User: The target is a ParB/Sulfiredoxin domain-containing protein from Berkelbacteria bacterium.

Target sequence: MRLIVQQDGWEVTMEQEQRPDDRREQVETTNLAGRVYEIRALQPIADRLPTEHVPVSQLQEAVGKGNTYWFDRNGRDLGPYQLLVDWETAIKNPASADHIATINRADLTRPIWIYQDGTVFDGIHRLTRAVRDDVKQIPIKRFAKSDLPKTS

Starting minibinder: MSLEEERAEKKERALVFLRKFIRAYERGLVTSEEVRRFASLLERIKELYEAFPSSGNPEEILREMEKVLVELRRILEGAYGGRNR

Modelled complex:
């Protein structure tokens, strides 16, 4: 597939070998070790891994100032630190409302996924809630490189 | 903010997302499926934008544009940083 893009307006033209199916289901993904993985492909692997409980403090760097994993509604870089540093102001900003809502409804019983190099690659909203609420321990799944699906 | 100003604001946000998407594509960070979905969503919001002036329900047009913007943002977040929940 080739992408042909005209930037003068808001048109994107793709050259395709076959027509896409317009009823496609949205697929959640994550980036890890320079590759894109589908969450649904990783979930059975995570389910077989042991659950560990670790201090939230061990994961604190993942919600630090330089980690802007998200975008606000306006396309500005946004991360947990920008919200946590002044939560009362953050909840008043409509541009952050989607991520605020996700943090508010986060299920802290779902294990956070951590790669062998220490990278948190699923569960940043959950971790953000845990830090906001001063939770001391959180469940995790630790993936080694050998646990990841072969990419083709 | 007037309804026309909201319409213009949503177009500007879509253009920001498009520029970021082009950069992600150039860096090899997106799948073919993500390209197709992003292009489809962009066509949808363009159609909504163009329908706005003659719409009998411009507020519904703006709500639909916002839904599309949310989906565009989600694709970009997957491409650049992974969807972290």
């Amino acid at each position: 597939m080739r992408l042909i893009v005209q930037q003068d307006g808001w048109e994107v033209t793709m050259e395709q070998e076959q027509r896409p199916d317009d009823r496609r289901e949205q697929v959640e993904t994550t980036n890890l070790a320079g590759r894109v993985y589908e969450i649904r492909a990783l979930q059975p692997i995570a389910d077989r891994l042991p659950t560990e409980h670790v201090p939230v403090s061990q994961l604190q760097e993942a919600v630090g100032k330089g980690n802007t994993y998200w975008f606000d509604r306006n396309g500005r870089d946004l991360g947990p630190y920008q919200l946590l540093v002044d939560w009362e102001t953050a909840i008043k900003n409509p541009a952050s409302a989607d991520h605020i809502a996700t943090i508010n409804r986060a299920d802290l019983t779902r294990p956070i996924w951590i790669y062998q190099d220490g990278t948190v690659f699923d569960g940043i909203h959950r971790l953000t809630r845990a830090v906001r609420d001063d939770v001391k321990q959180i469940p995790i799944k630790r993936f080694a490189k050998s646990d990841l699906p072969k990419t083709s | 903010m007037s309804l026309e100003e909201e319409r213009a604001e949503k177009k500007e946000r879509a253009l920001v997302f498009l520029r970021k998407f082009i950069r992600a594509y150039e860096r090899g960070l997106v799948t073919s499926e993500e390209v197709r979905r992003f292009a489809s969503l962009l066509e949808r919001i363009k159609e909504l934008y163009e329908a706005f002036p003659s719409s009998g329900n411009p507020e519904e047009i703006l709500r639909e544009m916002e839904k599309v913007l949310v989906e565009l943002r989600r694709i970009l977040e997957g491409a650049y940083g992974g969807r972290n929940r």

Expert: All structures here are computed, and each outcome reflects a predicted interface score rather than a measured affinity.

User: What does I75T/G78N do to the starting binder?

Expert: Predicted binding is improved, making this the baseline. Both positions lie in helix 3. G78 had a backbone hydrogen bond to target N31, whereas N78 grazes target Q26, V27 and T29. Position 75 has no persistent contact before or after. Polar side chains may suit this neighborhood, but the contacts leave the gain largely unexplained.

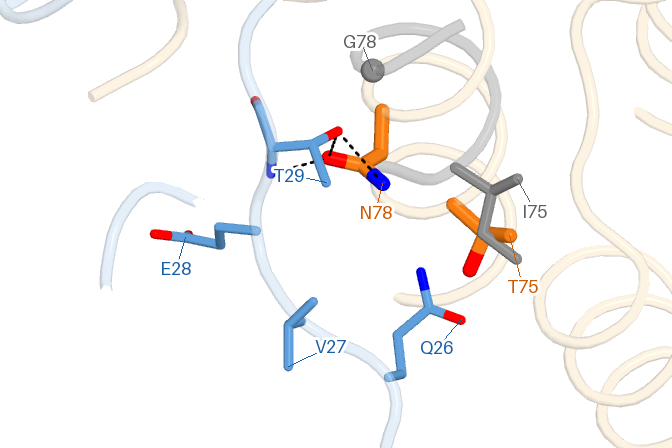
G78N and I75T near target Q26, V27, E28 and T29, with old side chains gray, new ones orange and target residues blue. Only one of the repeated predictions is pictured each time, with dashes for its possible hydrogen bonds; the text counts only contacts that most of the models share.

User: What about E34R/Y49H/G81Q?

Expert: Predicted binding is essentially unchanged, so the baseline stays. In helix 2, R34 adds a hydrogen bond to target T29, and H49 rests against target W10 as the tyrosine did. Loop residue Q81 reaches target N31. Extra contacts do not guarantee a gain.

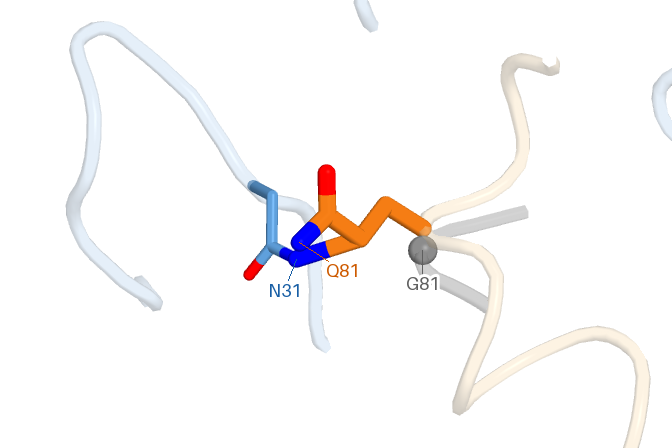
G81Q beside target N31.

User: And K11V/R36I/E77I?

Expert: This is far inferior by the score and is dropped. The variant cannot be placed reliably on the target. In the baseline, K11 lies against target W10, R36 skims target R19 and D22, and helix 3's E77 hydrogen-bonds to target H99 and the F71 backbone. Isoleucine cannot supply those bonds, a plausible cause, though no mutation is isolated.

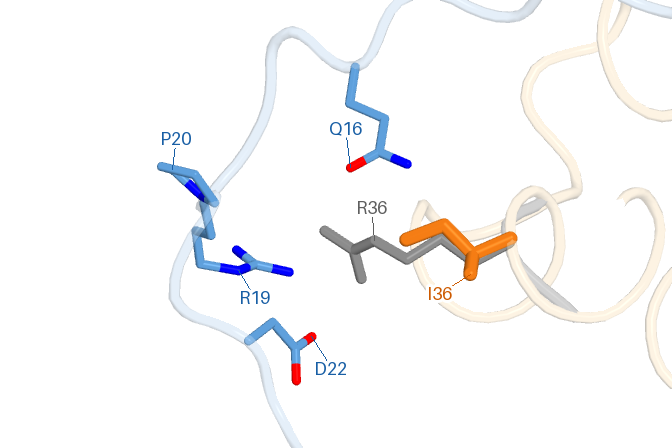
R36I, overlaid on the earlier pose, with target Q16, R19, P20 and D22.

User: How does K20H/N84Q fare?

Expert: It leaves predicted binding about level and is not kept. In helix 1, H20 preserves the lysine's contact with target F71 and hydrogen bond to the target G75 backbone. Loop residue Q84 loses the asparagine's backbone bond to target H125, apparently at little cost.

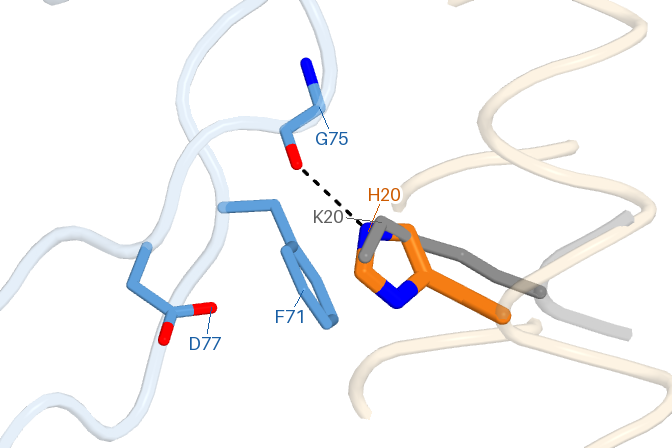
K20H with target F71, G75 and D77.

User: What happens with V16Y/R37Y?

Expert: Predicted binding is sharply reduced, with no dependable bound arrangement, so the baseline stands. V16 in helix 1 only brushed target N74 and G75, while R37 in helix 2 lay against target Q26. Rigid aromatic rings may not fit at one or both sites.

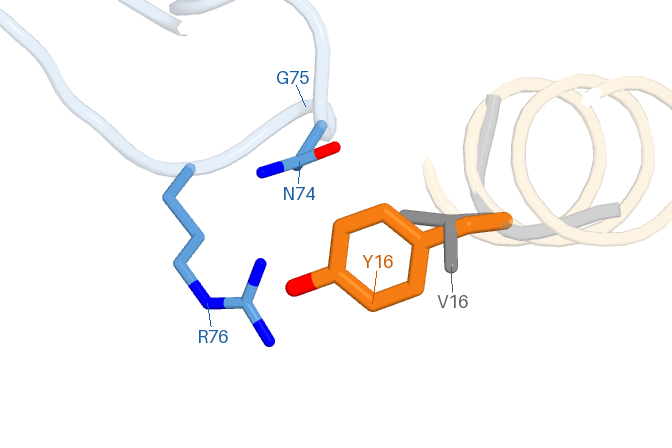
V16Y near target N74, G75 and R76.

User: Next is E33S/E34Q/R83G.

Expert: This is superior by the score and becomes the baseline. In helix 2, E34 had no lasting contact, but Q34 hydrogen-bonds to target T29 and the V27 backbone. Position 33 remains peripheral. R83G gives up contacts with target Y69 and F121, while neighboring G82 gains a backbone bond to target W70. The amide's hydrogen bonding and a more flexible tail could both contribute.

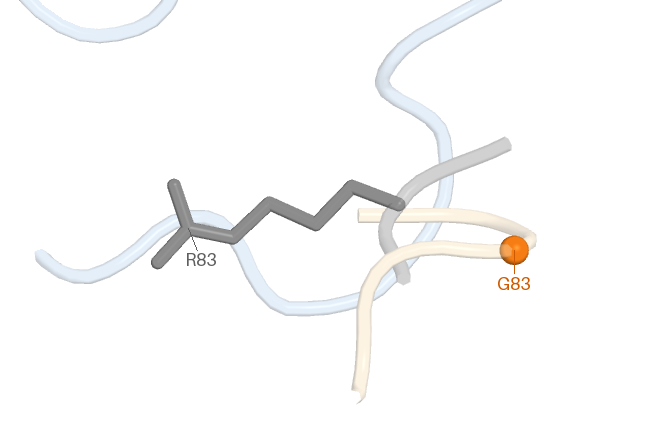
R83G, with the old binder overlaid on the new pose and no target residue near enough to draw.

User: What follows from I22T/E77R?

Expert: Predicted binding is greatly reduced, and the pair is discarded. R77 forms a salt bridge with target D98 but loses the glutamate's hydrogen bonds to target F71 and H99, suggesting that the bridge is a poor substitute. In helix 1, position 22 shifts from target L3 to V5 and becomes more polar, which may also cost something.

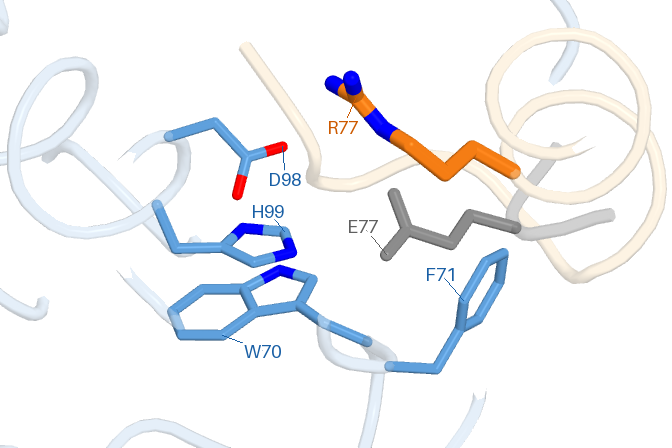
E77R among target W70, F71, D98 and H99.

User: And I22V/S32D?

Expert: The score shows no real change, so neither is adopted here. V22 touches target L3 as isoleucine did, and also V5, so a smaller hydrophobic side chain seems adequate. In helix 2, D32 settles against target M1, which serine only grazed.

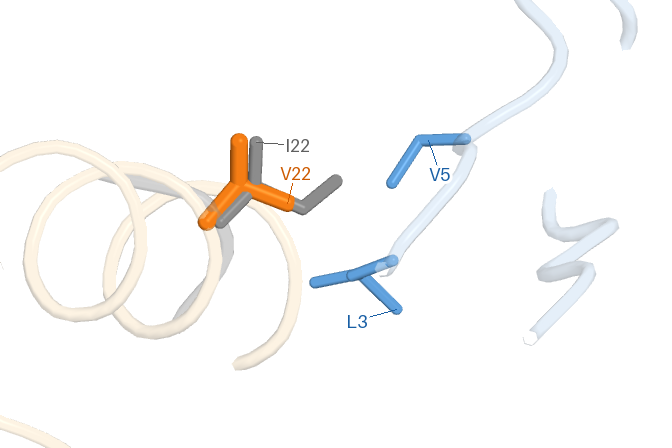
I22V beside target L3 and V5.

User: What does L29V/N84Q do?

Expert: Predicted binding is again about unchanged, and the baseline holds. Loop position 29 lightly touches target N31 and V36 either way. Q84 trades the asparagine's hydrogen bond to target E28 for contact with target H125, while still bonding to the target G123 and I124 backbone. The tail seems to accommodate either amide.

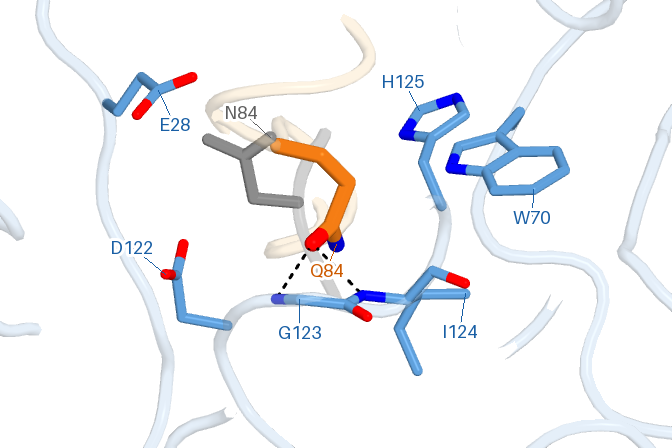
N84Q with target E28, W70, D122, G123, I124 and H125.

User: How about I22Q/E66Q?

Expert: A large reduction in predicted binding rules this pair out. Q22 leaves target L3 for V5, putting a polar amide against a hydrophobic patch. In helix 3, E66Q removes a negative charge and a faint contact with target R73. Binder K46 also loses its salt bridge to target E11. Position 22 probably prefers a nonpolar residue, although neither polar replacement appears alone.

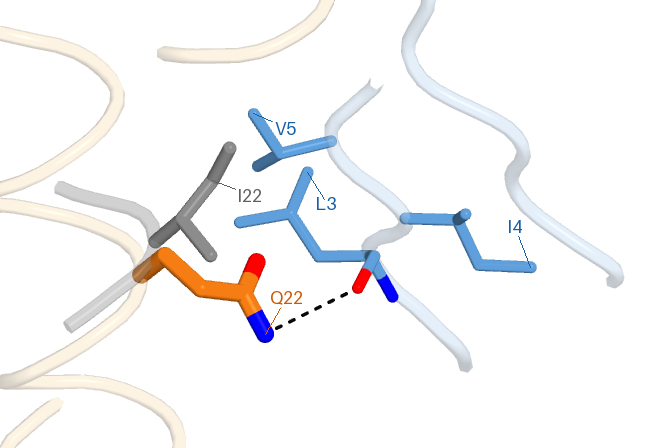
I22Q near target L3, I4 and V5.

User: What about R13Q/L15M, both in helix 1?

Expert: The variant is inferior by the score and is set aside. R13 hydrogen-bonded to the backbone of target R73, whereas the shorter Q13 only skims target R73 and N74. M15 sits more firmly against target W10 than leucine did, but that may not offset the lost bond.

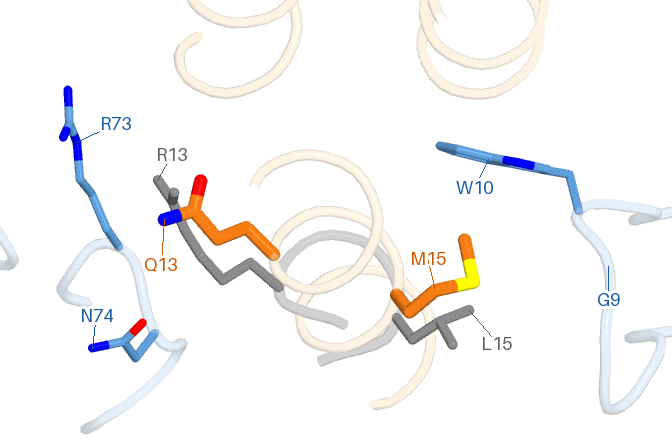
R13Q and L15M with target G9, W10, R73 and N74.

User: And E9D/V30A/S32D?

Expert: Predicted binding is improved, and all three enter the baseline. D32 again rests against target M1. In helix 1, D9 loses the glutamate's slight touch on target N74, and loop position 30 has no regular contact either way. Since S32D gave no gain alongside I22V, these contacts do not explain the improvement.

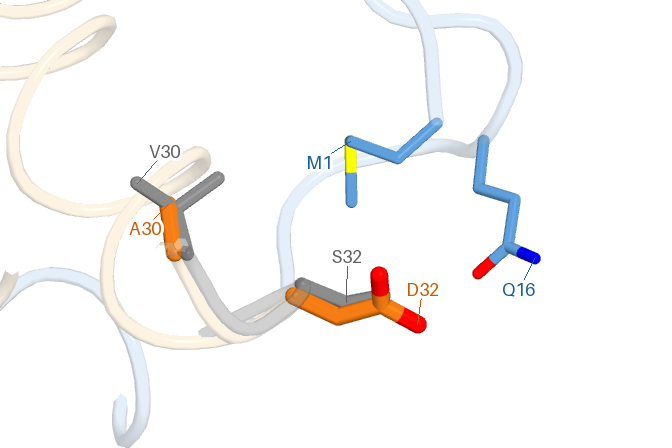
S32D and V30A, with target M1 and Q16.

User: How does K11Y/E77T compare?

Expert: It scores as inferior, so the baseline remains. Y11 loses the lysine's contact with target W10. T77 still touches target W70 but lacks the hydrogen bonds to target F71 and H99, probably because it is too short. Every replacement of E77 accompanies a predicted loss, though always with other mutations.

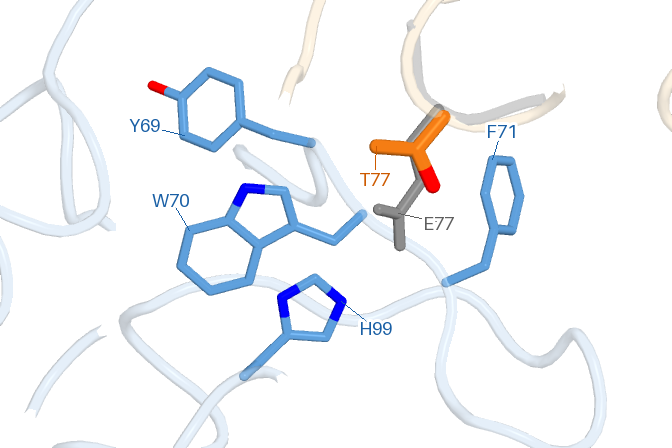
E77T with target Y69, W70, F71 and H99.

User: What comes of R13A/S33N/K46N?

Expert: Predicted binding is reduced, and none is retained. A13 loses the hydrogen bond to the target R73 backbone, as Q13 did. N33 goes from serine's light touch to bonding with the target backbone at D22, E25 and V27, but binder Q34 loses its own bond to V27. N46, in helix 2, keeps contact with target W10. Losing R13 is a plausible shared cause.

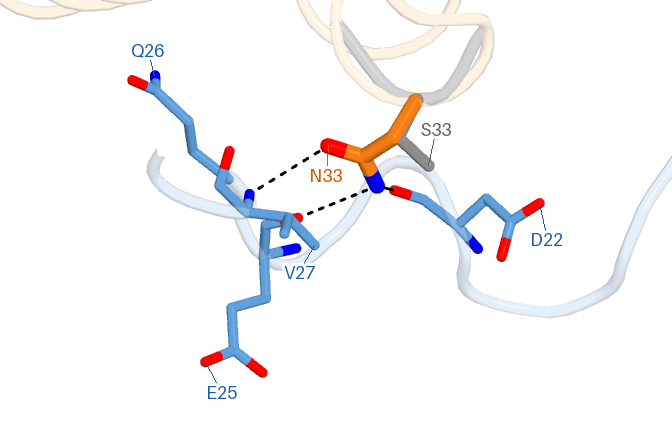
S33N beside target D22, E25, Q26 and V27.

User: And S33E/I61V/G83R?

Expert: This is inferior to the baseline by the score and is not carried forward. E33 now leans on target V27 and R83 on target Y69, while position 61 in helix 3 stays off the interface. Binder R36 loses its salt bridge to target D22. Two of these mutations undo parts of an earlier gain, suggesting that a small residue helps at 33, 83 or both.

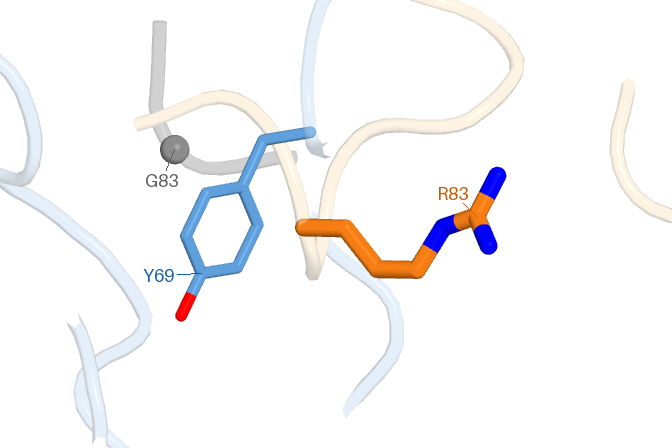
G83R near target Y69, with the old binder overlaid on the new pose.

User: What does L15F/I45L/A79W do?

Expert: Predicted binding is heavily reduced, so the baseline is kept. F15 and helix 2's L45 still touch target W10. In helix 3, A79 grazed target T29, while W79 makes a backbone bond to target N31. Binder E71 loses its backbone bond to target Q26, and binder R74 its contact there. The added bulk may displace helix 3, but the responsible mutation is uncertain.

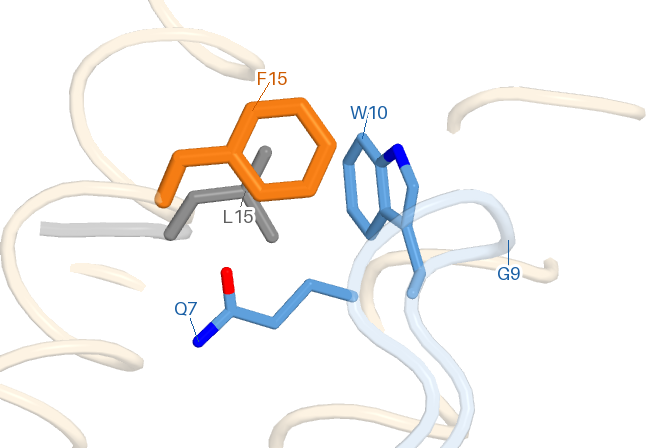
L15F with target Q7, G9 and W10.

User: Which design is best overall?

Expert: The one combining I75T/G78N, E33S/E34Q/R83G and E9D/V30A/S32D. It is far superior to the start by the score, with a confidently modelled interface.

Its sequence: MSLEEERADKKERALVFLRKFIRAYERGLATDSQVRRFASLLERIKELYEAFPSSGNPEEILREMEKVLVELRRTLENAYGGGNR

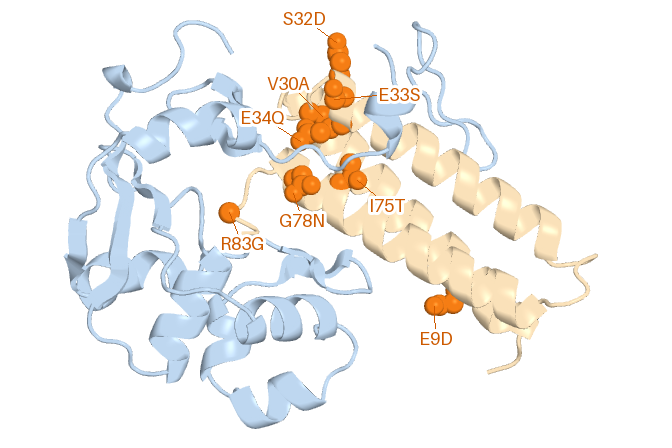
The whole final complex, with the target pale blue, the binder pale orange and side chains differing from the start as orange spheres.

User: What does this target want from a binder?

Expert: The predictions favor a largely hydrophobic cradle for target W10, built from binder A14, L15, L42, I45 and Y49 with K11 and K46. Target L3 and V5 appear to suit isoleucine or valine at binder position 22. Target F71 is covered by binder K20, L76 and Y80.

Among polar contacts, they favor glutamate at binder 77, bonding to target H99 and the F71 backbone, and arginine at binder 13, reaching the target R73 backbone. The target stretch from Q26 to T29 suits neutral hydrogen-bonding side chains such as binder Q34, T75 and N78, with small residues favored at binder 33 and 83.

The changes to avoid are replacing binder E77 or R13, making position 22 polar, and adding large aromatics at binder 15, 16, 37 or 79. Each warning is an inference from mutations made in combination.